Researcher: One tyrosine stands out on this target, in a loop next to a short helix, offering both an aromatic ring and a hydroxyl. The target is an N-acetyltransferase from the Cyanobacteriota/Melainabacteria group, and the binder is an 80-residue minibinder. What can we say about the fit between them?

Modeller: Only what calculation offers: the structures and the binding effects here are all computational predictions, with no experimental measurement behind them.

Researcher: Here are the two chains.
Target sequence: MSRVNRAERTIHPTASVSPDAHLGKDVRVGAFALIEAGATIGDDTIIEAGAIIYENVSIGQGSFVGAQCILGERQAGYLKSEGGGEPYENPPLSLGKNSVIRSGTIIYSGCTIGEAFQTGHRAIIREDSIFGDHCSFGTLSQCDGRVRIGNKCRFHNNVFIATYTTCEDNVHFYPMSCTVDSLHPPCQKGRQGPYLESGVIIGAKVLLLPRVRLGRNAVVAGASVVTHDIEPGMVVVGAPARAIKKREEVRCHLEDRPAYEVAFDEQLR
Starting binder, our first template: GKLTYSDEAKEIMRNNLRGFGVSEEAVQAFMAEVDEGMTEEEMVQYLQDMWEEEFPMDEDQQMMLDDVILLFFMLADDNN

Structure prediction before any mutation:
């Protein structure tokens, strides 16, 4: 059932809402927002001023989309589309319930993102990426597309995640850390990002080279360059990174407990 | 107790600070203090002061500093 933009208090009169969009109960749409055909907006969701929700975007209930966000950004095929020849159909973007997308963020179409996803401001998530539940993606962080991210992964500010990066659950990236998918950037053959097993912690300003596999609960100290696989549970440092001790041997001097045990296993978000 | 470091650990410490962009003058001054020995509390305070002088502090810089502090405590006892 199409919804017509009427003089209701929950939809600003300057908003442009397609009659083929589906808005749930108590949805609020701010001034100059644009909601395209096939978009589905769950109950109690707030779309702030100037946000653009492109075709076939699904936003779960109770979500917040900040000002001037773009959800469902069209892929390169849109630029190549032609009338009558090969029309572009925007692949869906699915965003789970209770998500908070802060202002200026762009999420491309083709992504599947679980519940309680949170971003900082002006984050960019490129096409065809998968994020599980309870992930966060910080201010000015960028995902270059086609990534596979598990649950409860946290990406701090200014993180760059290259195409084909894979993370299992509970992976943590500190600020300015970076993955890459090609040893020879001009060459497009054989692109493959790093693989991070559950519980891996990536310190600030770390660089992960293509194809490296970081074993379960490995820790990369800040400013390191990882050039080879890391065994589970090891703490590594340096450029190139080398193991210096096991994660379980690192003490939290303030709490007299293993340091990463407190910070990681008991983190609620 | 004063923290002590092997020569290998000191080289890791110098290179780590350089990787974060700490000035060479600040690295050398810090390593001179390391050579004289510092308690854990003195190390934390020195690194905090150095970071505040070298960088405009914000949440990201504090997280970088926290990473450095943890690493340098890790390096002090070569064997746990």
């Amino acid at each position: 059932m199409s919804r017509v933009n009427r003089a209701e208090r929950t939809i600003h009169p300057t908003a442009s809402v397609s009659p083929d969009a589906h808005l749930g109960k108590d949805v609020r749409v701010g001034a100059f927002a644009l909601i395209e055909a096939g978009a589905t907006i769950g109950d109690d969701t707030i779309i702030e001023a100037g946000a653009i929700i492109y075709e076939n975007v699904s936003i779960g209930q109770g979500s917040f989309v900040g000002a001037q966000c773009i959800l469902g950004e069209r892929q390169a095929g849109y630029l190549k589309s032609e009338g009558g020849g090969e029309p572009y159909e925007n692949p869906p973007l699915s965003l789970g319930k209770n998500s908070v997308i802060r202002s200026g963020t762009i999420i491309y179409s083709g992504c599947t993102i679980g519940e309680a996803f949170q971003t900082g401001h002006r984050a960019i998530i490129r096409e065809d990426s998968i994020f599980g539940d309870h992930c966060s993606f910080g201010t000015l962080s960028q995902c270059d597309g086609r990534v596979r991210i598990g649950n409860k992964c946290r990406f701090h500010n200014n993180v760059f995640i290259a195409t084909y990066t894979t993370c299992e659950d509970n992976v943590h990236f500190y600020p300015m850390s970076c993955t890459v998918d090609s040893l020879h950037p001009p060459c497009q053959k054989g692109r493959q990002g790093p693989y991070l097993e559950s519980g891996v912690i990536i310190g600030a300003k770390v660089l992960l080279l293509p194809r490296v596999r970081l074993g379960r609960n490995a820790v990369v100290a800040g400013a390191s360059v990882v050039t080879h696989d890391i065994e589970p549970g090891m703490v590594v440092v340096g450029a190139p990174a080398r193991a210096i001790k096991k994660r379980e041997e690192v003490r939290c001097h303030l709490e007299d407990r293993p340091a990463y045990e407190v910070a990681f296993d008991e983190q609620l978000r | 107790g004063k923290l002590t470091y092997s020569d290998e650990a000191k080289e890791i410490m110098r290179n780590n600070l350089r990787g974060f962009g700490v000035s060479e003058e600040a690295v050398q001054a810090f390593m001179a203090e390391v050579d004289e020995g510092m308690t854990e509390e003195e190390m934390v305070q020195y690194l905090q002061d150095m970071w505040e002088e070298e960088f405009p502090m914000d949440e990201d810089q504090q997280m970088m500093l926290d990473d450095v502090i943890l690493l340098f405590f890790m390096l002090a006892d070569d064997n746990n």

Modeller: The tyrosine is Y260 of the target, and L70 on the binder's helix 4 packs against it. Helix 4 supplies most of the interface. Helix 1 adds I12, N16, G19 and F20, and E40 on helix 3 reaches the target's H253.

Researcher: The first step pairs two substitutions, G19A on helix 1 and F73Y on helix 4. What do the old residues do?

Modeller: G19 makes a hydrogen bond from its own backbone to the target's K205, and F73 packs on H253. Predicted binding is essentially unchanged, so the template stays as it is. A19 only grazes K205 and A223, while Y73 still packs on H253 and adds a hydrogen bond to it. Perhaps the extra polar contact is offset elsewhere, but the pair can't be split.

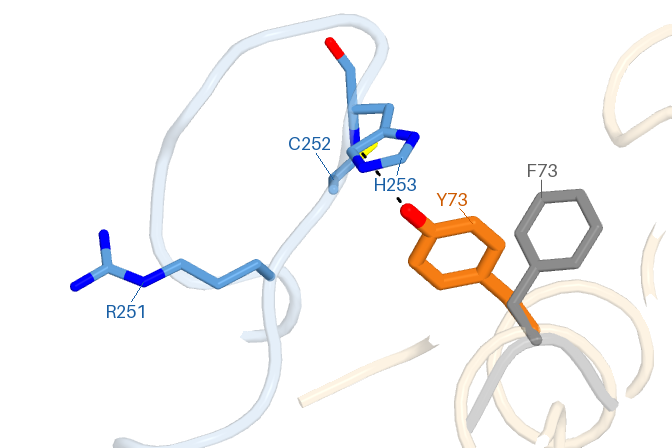
F73Y near target residues R251, C252 and H253, with the old side chain in gray, the new one in orange and the target's residues in blue. Dashes in these pictures mark polar contacts in a single prediction; the text goes by what most predictions agree on, which may be fewer bonds.

Researcher: Next is D67Q, alone, on helix 4. What does the aspartate hold?

Modeller: The side chain of D67 hydrogen-bonds to the target's backbone at A204 and G222. The substitution is expected to enhance affinity, and Q67 enters the template. It keeps the bond to A204, loses the one to G222, and now packs on Y174 and G203. A likely reason is that glutamine is longer and uncharged, so it covers more surface while still hydrogen-bonding.

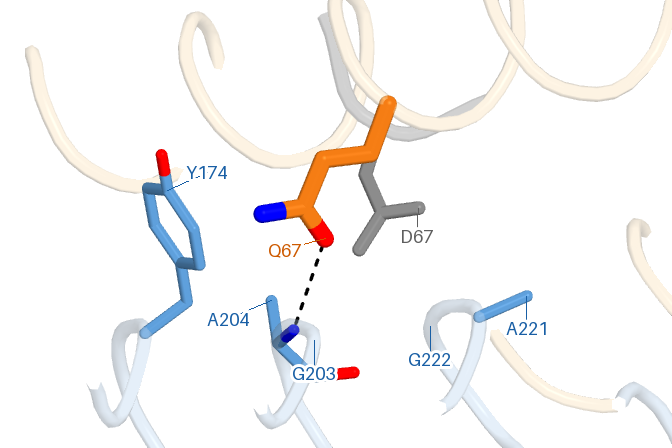
D67Q near target residues Y174, G203, A204, A221 and G222.

Researcher: Now G19A returns, this time with L75T near the end of helix 4.

Modeller: In the current template both old residues have only light contacts: G19 with K205 and A223, L75 with I244. The pair underperforms in silico, and the template is kept. A19 and T75 touch the same residues just as lightly, but F20 loses its packing on A204 and M74 loses K245. Threonine is more polar than leucine, which may suit I244 less, though the alanine could share the blame.

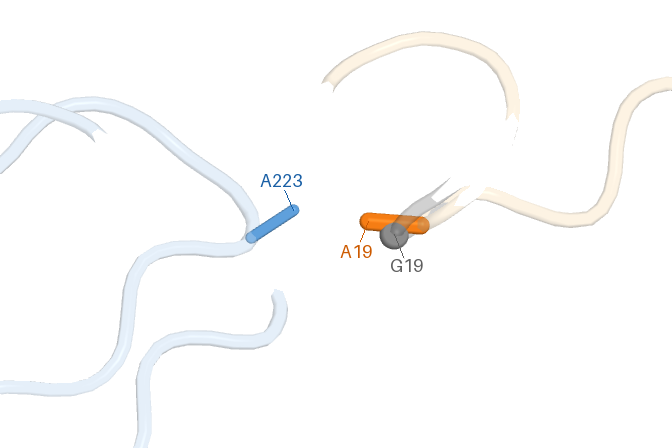
G19A near target residue A223.

Researcher: What about two large aromatics, G19Y and D60W?

Modeller: G19 is the light contact just described. D60, on helix 4, hydrogen-bonds to the target's N157 and packs on N157 and P175. Together the substitutions are predicted to be strongly harmful, and neither is carried forward. The model finds no dependable placement for the new side chains, so their contacts can't be read. Bulk is a plausible cause, since both residues are far larger than those they replace.

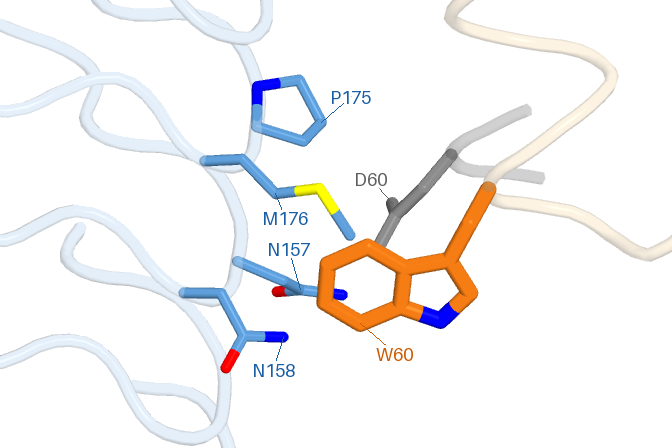
D60W near target residues N157, N158, P175 and M176.

Researcher: D60L, then, tests that position by itself.

Modeller: The same N157 hydrogen bond and the packing on N157 and P175 are at stake. The leucine variant is expected to be a weaker binder, so D60 stays. L60 still packs on P175 but has nothing to offer N157. M63 also loses Y174, M64 loses A204 and M74 loses K245. The simplest inference is that a nonpolar side chain can't replace the aspartate's hydrogen bond.

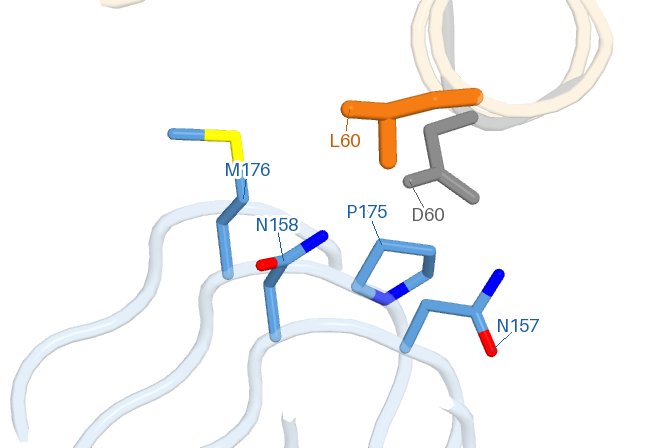
D60L near target residues N157, N158, P175 and M176.

Researcher: The next step changes three helix 4 residues at once: M64W, L70M and F73S.

Modeller: M64 packs on M176, A204 and K205, L70 on A259 and Y260, and F73 on H253. Predicted binding is greatly reduced, and the template is untouched. No trustworthy pose emerges to show what the new residues do. Serine is small and polar where a phenylalanine had been packing, which may contribute, but the three effects can't be told apart.

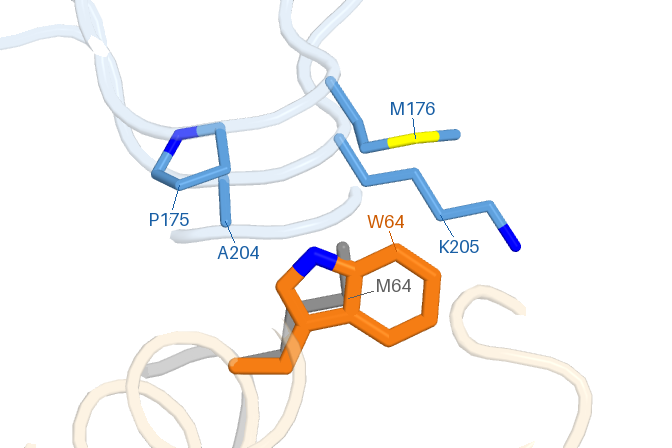
M64W near target residues P175, M176, A204 and K205.

Researcher: And F20L on helix 1? Both residues are hydrophobic.

Modeller: F20 packs on A204, K205, G222 and A223, and its backbone hydrogen-bonds to K205. Even so, this single substitution is expected to reduce affinity sharply, and F20 remains. L20 keeps the backbone bond and its packing on K205 and A223, but drops A204 and G222. Farther away, F73 loses H253 and M74 loses K245. Leucine is smaller and has no aromatic ring, so it probably covers this patch less well.

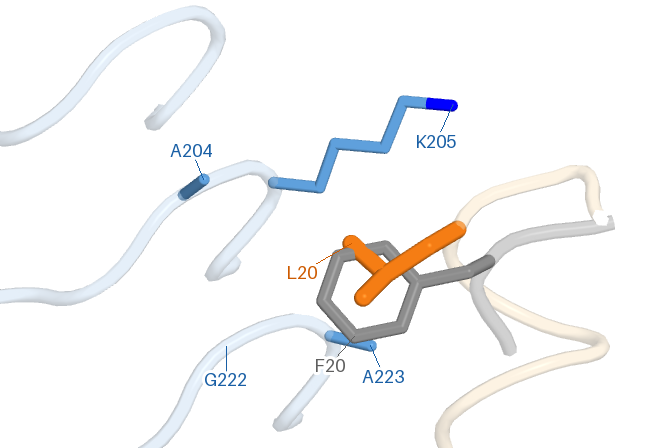
F20L near target residues A204, K205, G222 and A223.

Researcher: Consider E54N on helix 3, L70F on helix 4 and N80S at the C-terminal end.

Modeller: Only L70 has steady target contacts, with A259 and Y260; E54 and N80 have none. The trio outperforms the template in silico and replaces it. F70 keeps both old contacts and adds V250 and L254, while F73 also picks up L254. The larger aromatic ring probably buries more hydrophobic surface, although no variant here tests L70F alone.

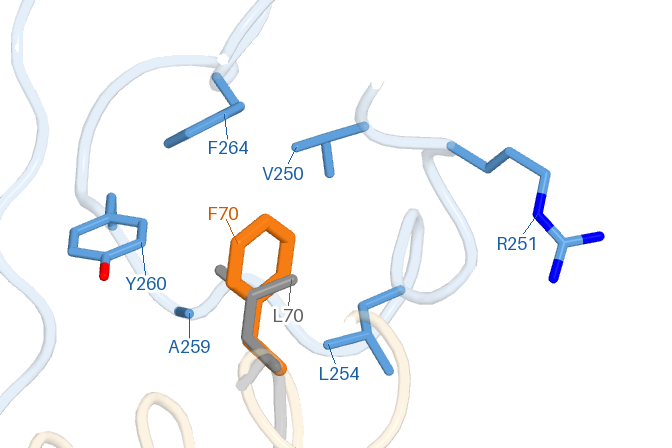
L70F near target residues V250, R251, L254, A259, Y260 and F264.

Researcher: With F70 in place, what happens with N16E, I69L and F70E?

Modeller: The side chain of N16, on helix 1, hydrogen-bonds to the backbone of G222. I69 has no steady contact, and F70 packs on V250, L254, A259 and Y260. The combination is predicted to be harmful, so all three are dropped. E16 merely skims G222, A223 and V237, and E70 does the same with A259 and Y260, though D60 regains packing on N157. A charged glutamate seems poorly matched to the mostly hydrophobic surface under F70, but N16E may matter too.

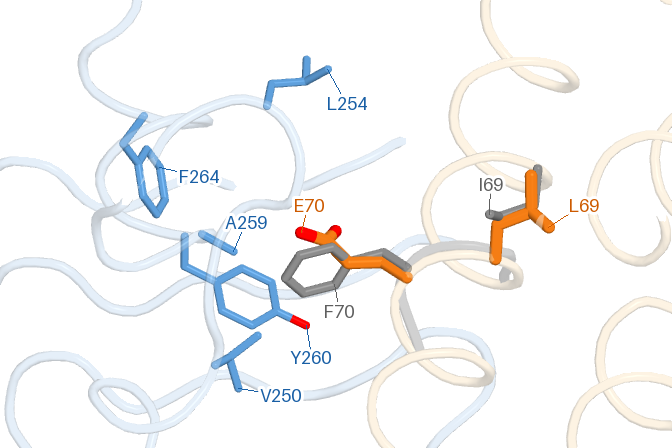
F70E and I69L near target residues V250, L254, A259, Y260 and F264.

Researcher: I12F, M63Q and F70M come next.

Modeller: I12 on helix 1 packs on V237, M63 on H156, Y174 and P175, and F70 on the patch around Y260. This set is expected to be a much weaker binder; the template holds. The predicted pose is too uncertain to assign new contacts. Replacing M63 with a polar glutamine could cost hydrophobic packing, but the other two changes are equally open to suspicion.

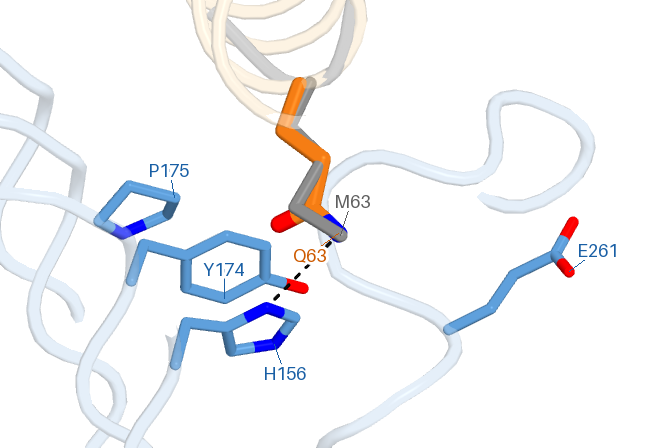
M63Q near target residues H156, Y174, P175 and E261.

Researcher: How about D60E, Q67R and L75F, all on helix 4?

Modeller: D60 hydrogen-bonds to N157 and packs on P175. Q67 packs on Y174, G203 and Y260 and bonds to the backbone of A204, while L75 brushes I244. Predicted binding falls steeply, and none of the three is kept. Again the interface can't be modelled with confidence. Arginine brings bulk and positive charge where a neutral glutamine had fitted, a possible cause that this step can't isolate.

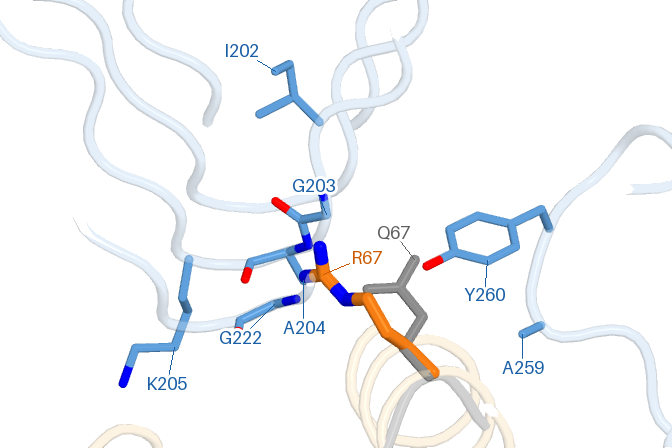
Q67R, laid onto the earlier design's pose, near target residues I202, G203, A204, K205, G222, A259 and Y260.

Researcher: I69V and F73L look gentler.

Modeller: I69 has no steady target contact, while F73 packs on H253 and L254. Yet the pair is predicted to be severely harmful, and the template stands. L73 keeps L254 but loses H253, and F70 loses L254 as well. Leucine's smaller, non-aromatic side chain may explain part of this, but the lost contacts look modest beside so large a drop.

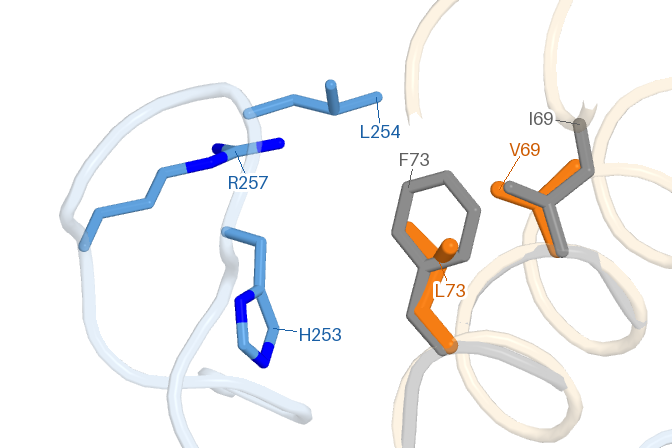
F73L and I69V near target residues H253, L254 and R257.

Researcher: Then E24D on helix 2 and P56E in a loop. Do they touch the target?

Modeller: Neither old residue has a steady target contact. The pair is nonetheless expected to be a stronger binder, and both substitutions join the template. D24 and E56 don't contact the target either. Elsewhere, E40 exchanges its hydrogen bond with H253 for a salt bridge to R257. That pairing of opposite charges may help, but the contacts don't show how these two changes would cause it.

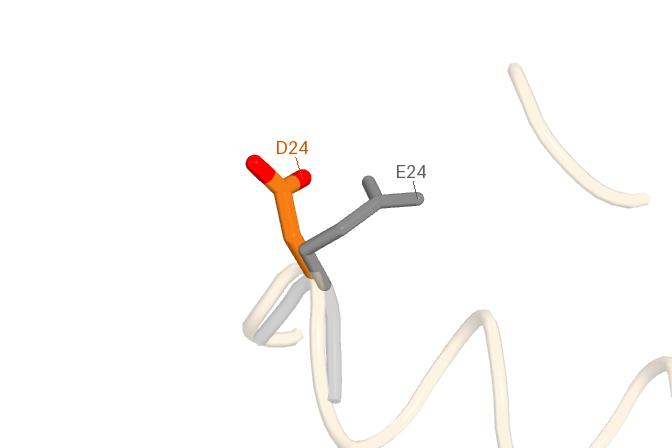
E24D on the binder, with no target residue close enough to be drawn.

Researcher: Q67M with F70E?

Modeller: Q67's side chain hydrogen-bonds to the backbone of A204 and packs on A259 and Y260. F70 packs on L254, A259, Y260 and F264. Together they are predicted to be very harmful, so the template keeps both residues. No reliable new contacts can be listed. Glutamate's charge is a likely poor match for F70's hydrophobic surroundings, though losing glutamine's amide at 67 could also count.

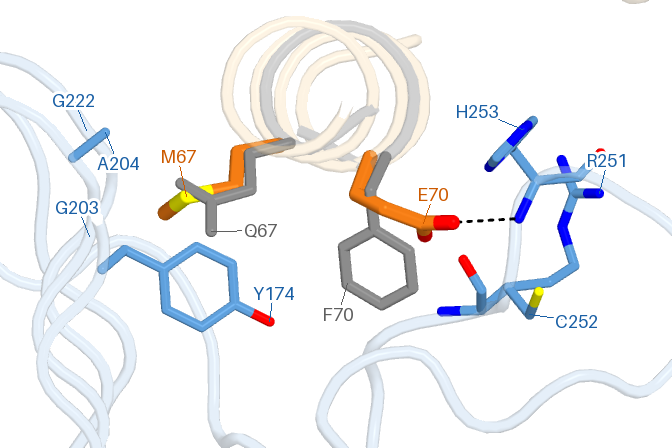
F70E and Q67M near target residues Y174, G203, A204, G222, R251, C252 and H253.

Researcher: L75K is a single substitution.

Modeller: L75 makes just a light contact with I244. Even so, the lysine variant underperforms badly in silico, and L75 is retained. The new side chain has no confident position. A positive charge beside a hydrophobic isoleucine is a reasonable explanation, though so slight a contact hardly accounts for the size of the loss.

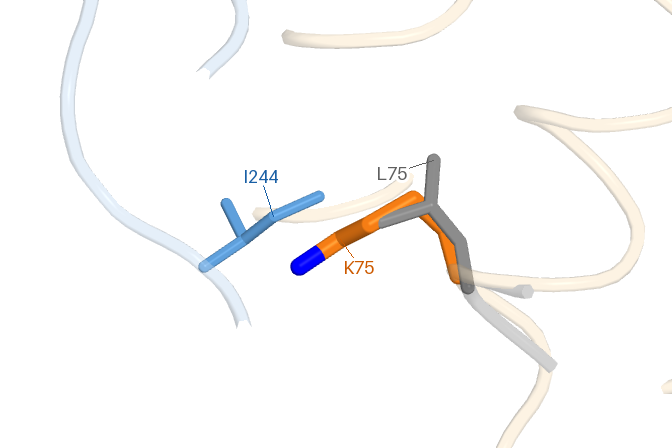
L75K near target residue I244.

Researcher: And N16L with F73H?

Modeller: N16 hydrogen-bonds through its side chain to the backbone of G222. F73 packs on L254 and R257, and its own backbone bonds to R251. Affinity is expected to drop heavily, and the template is unchanged. The model can't place the altered interface securely. Leucine can't replace the asparagine's side-chain hydrogen bond, which may be part of the cost; F73H may be the rest.

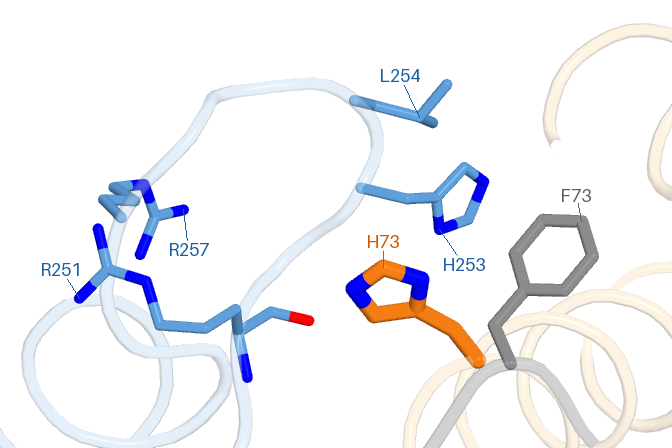
F73H near target residues R251, H253, L254 and R257.

Researcher: L71M swaps one hydrophobic residue for another on helix 4.

Modeller: L71 packs on A221 and V237. The substitution is predicted to be markedly harmful, and L71 stays. M71 has no dependable pose, so the contacts don't explain the result. Perhaps the spot is sensitive to side-chain shape, since polarity barely changes.

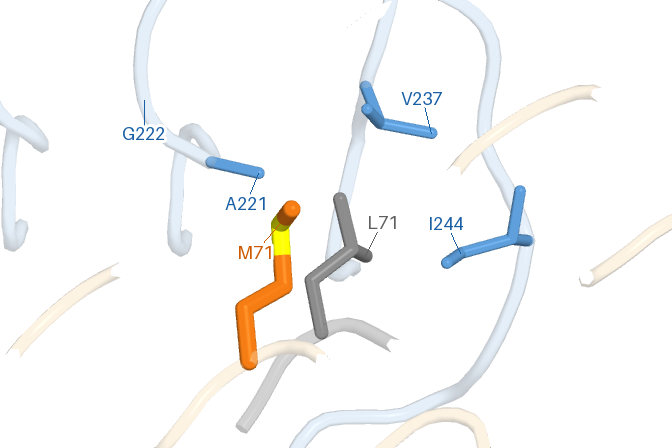
L71M near target residues A221, G222, V237 and I244.

Researcher: Which design comes out best overall?

Modeller: The template carrying D67Q, E54N, L70F, N80S, E24D and P56E. It is predicted to bind far better than the starting design.
Final binder: GKLTYSDEAKEIMRNNLRGFGVSDEAVQAFMAEVDEGMTEEEMVQYLQDMWEENFEMDEDQQMMLDQVIFLFFMLADDNS

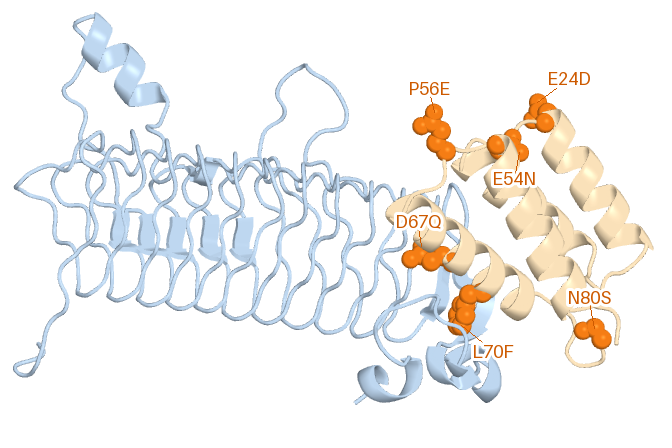
The whole final complex, with the target in pale blue, the binder in pale orange and the side chains that differ from the start as orange spheres.

Researcher: So what does this target want from a binder?

Modeller: The predictions favor aromatic packing at three places. F20 covers A204 to K205 and G222 to A223, and leucine alone is much worse there. F70 covers L254, A259, Y260 and F264; glutamate and methionine appear only in losing combinations. F73 sits by L254 and R257. Tyrosine was harmless there in a pair, while serine, leucine and histidine all came in sets that lost heavily.

Between these, polar side chains have specific jobs. D60 should keep its hydrogen bond to N157, which leucine can't make. At 67, neutral glutamine beats aspartate, and neither arginine nor methionine did well in company. N16 is best left bonding to the backbone of G222, though its replacements were never tested alone.

L71 and L75 are best kept as leucine: methionine at 71 and lysine at 75 each fail singly. I12, M63, M64 and M74 supply further hydrophobic packing, but none has been tested by itself. E40 opposite R257 looks worth preserving, on charge grounds alone. Above all, avoid placing charge on the hydrophobic patch around Y260, and avoid trimming the aromatics that cover the site.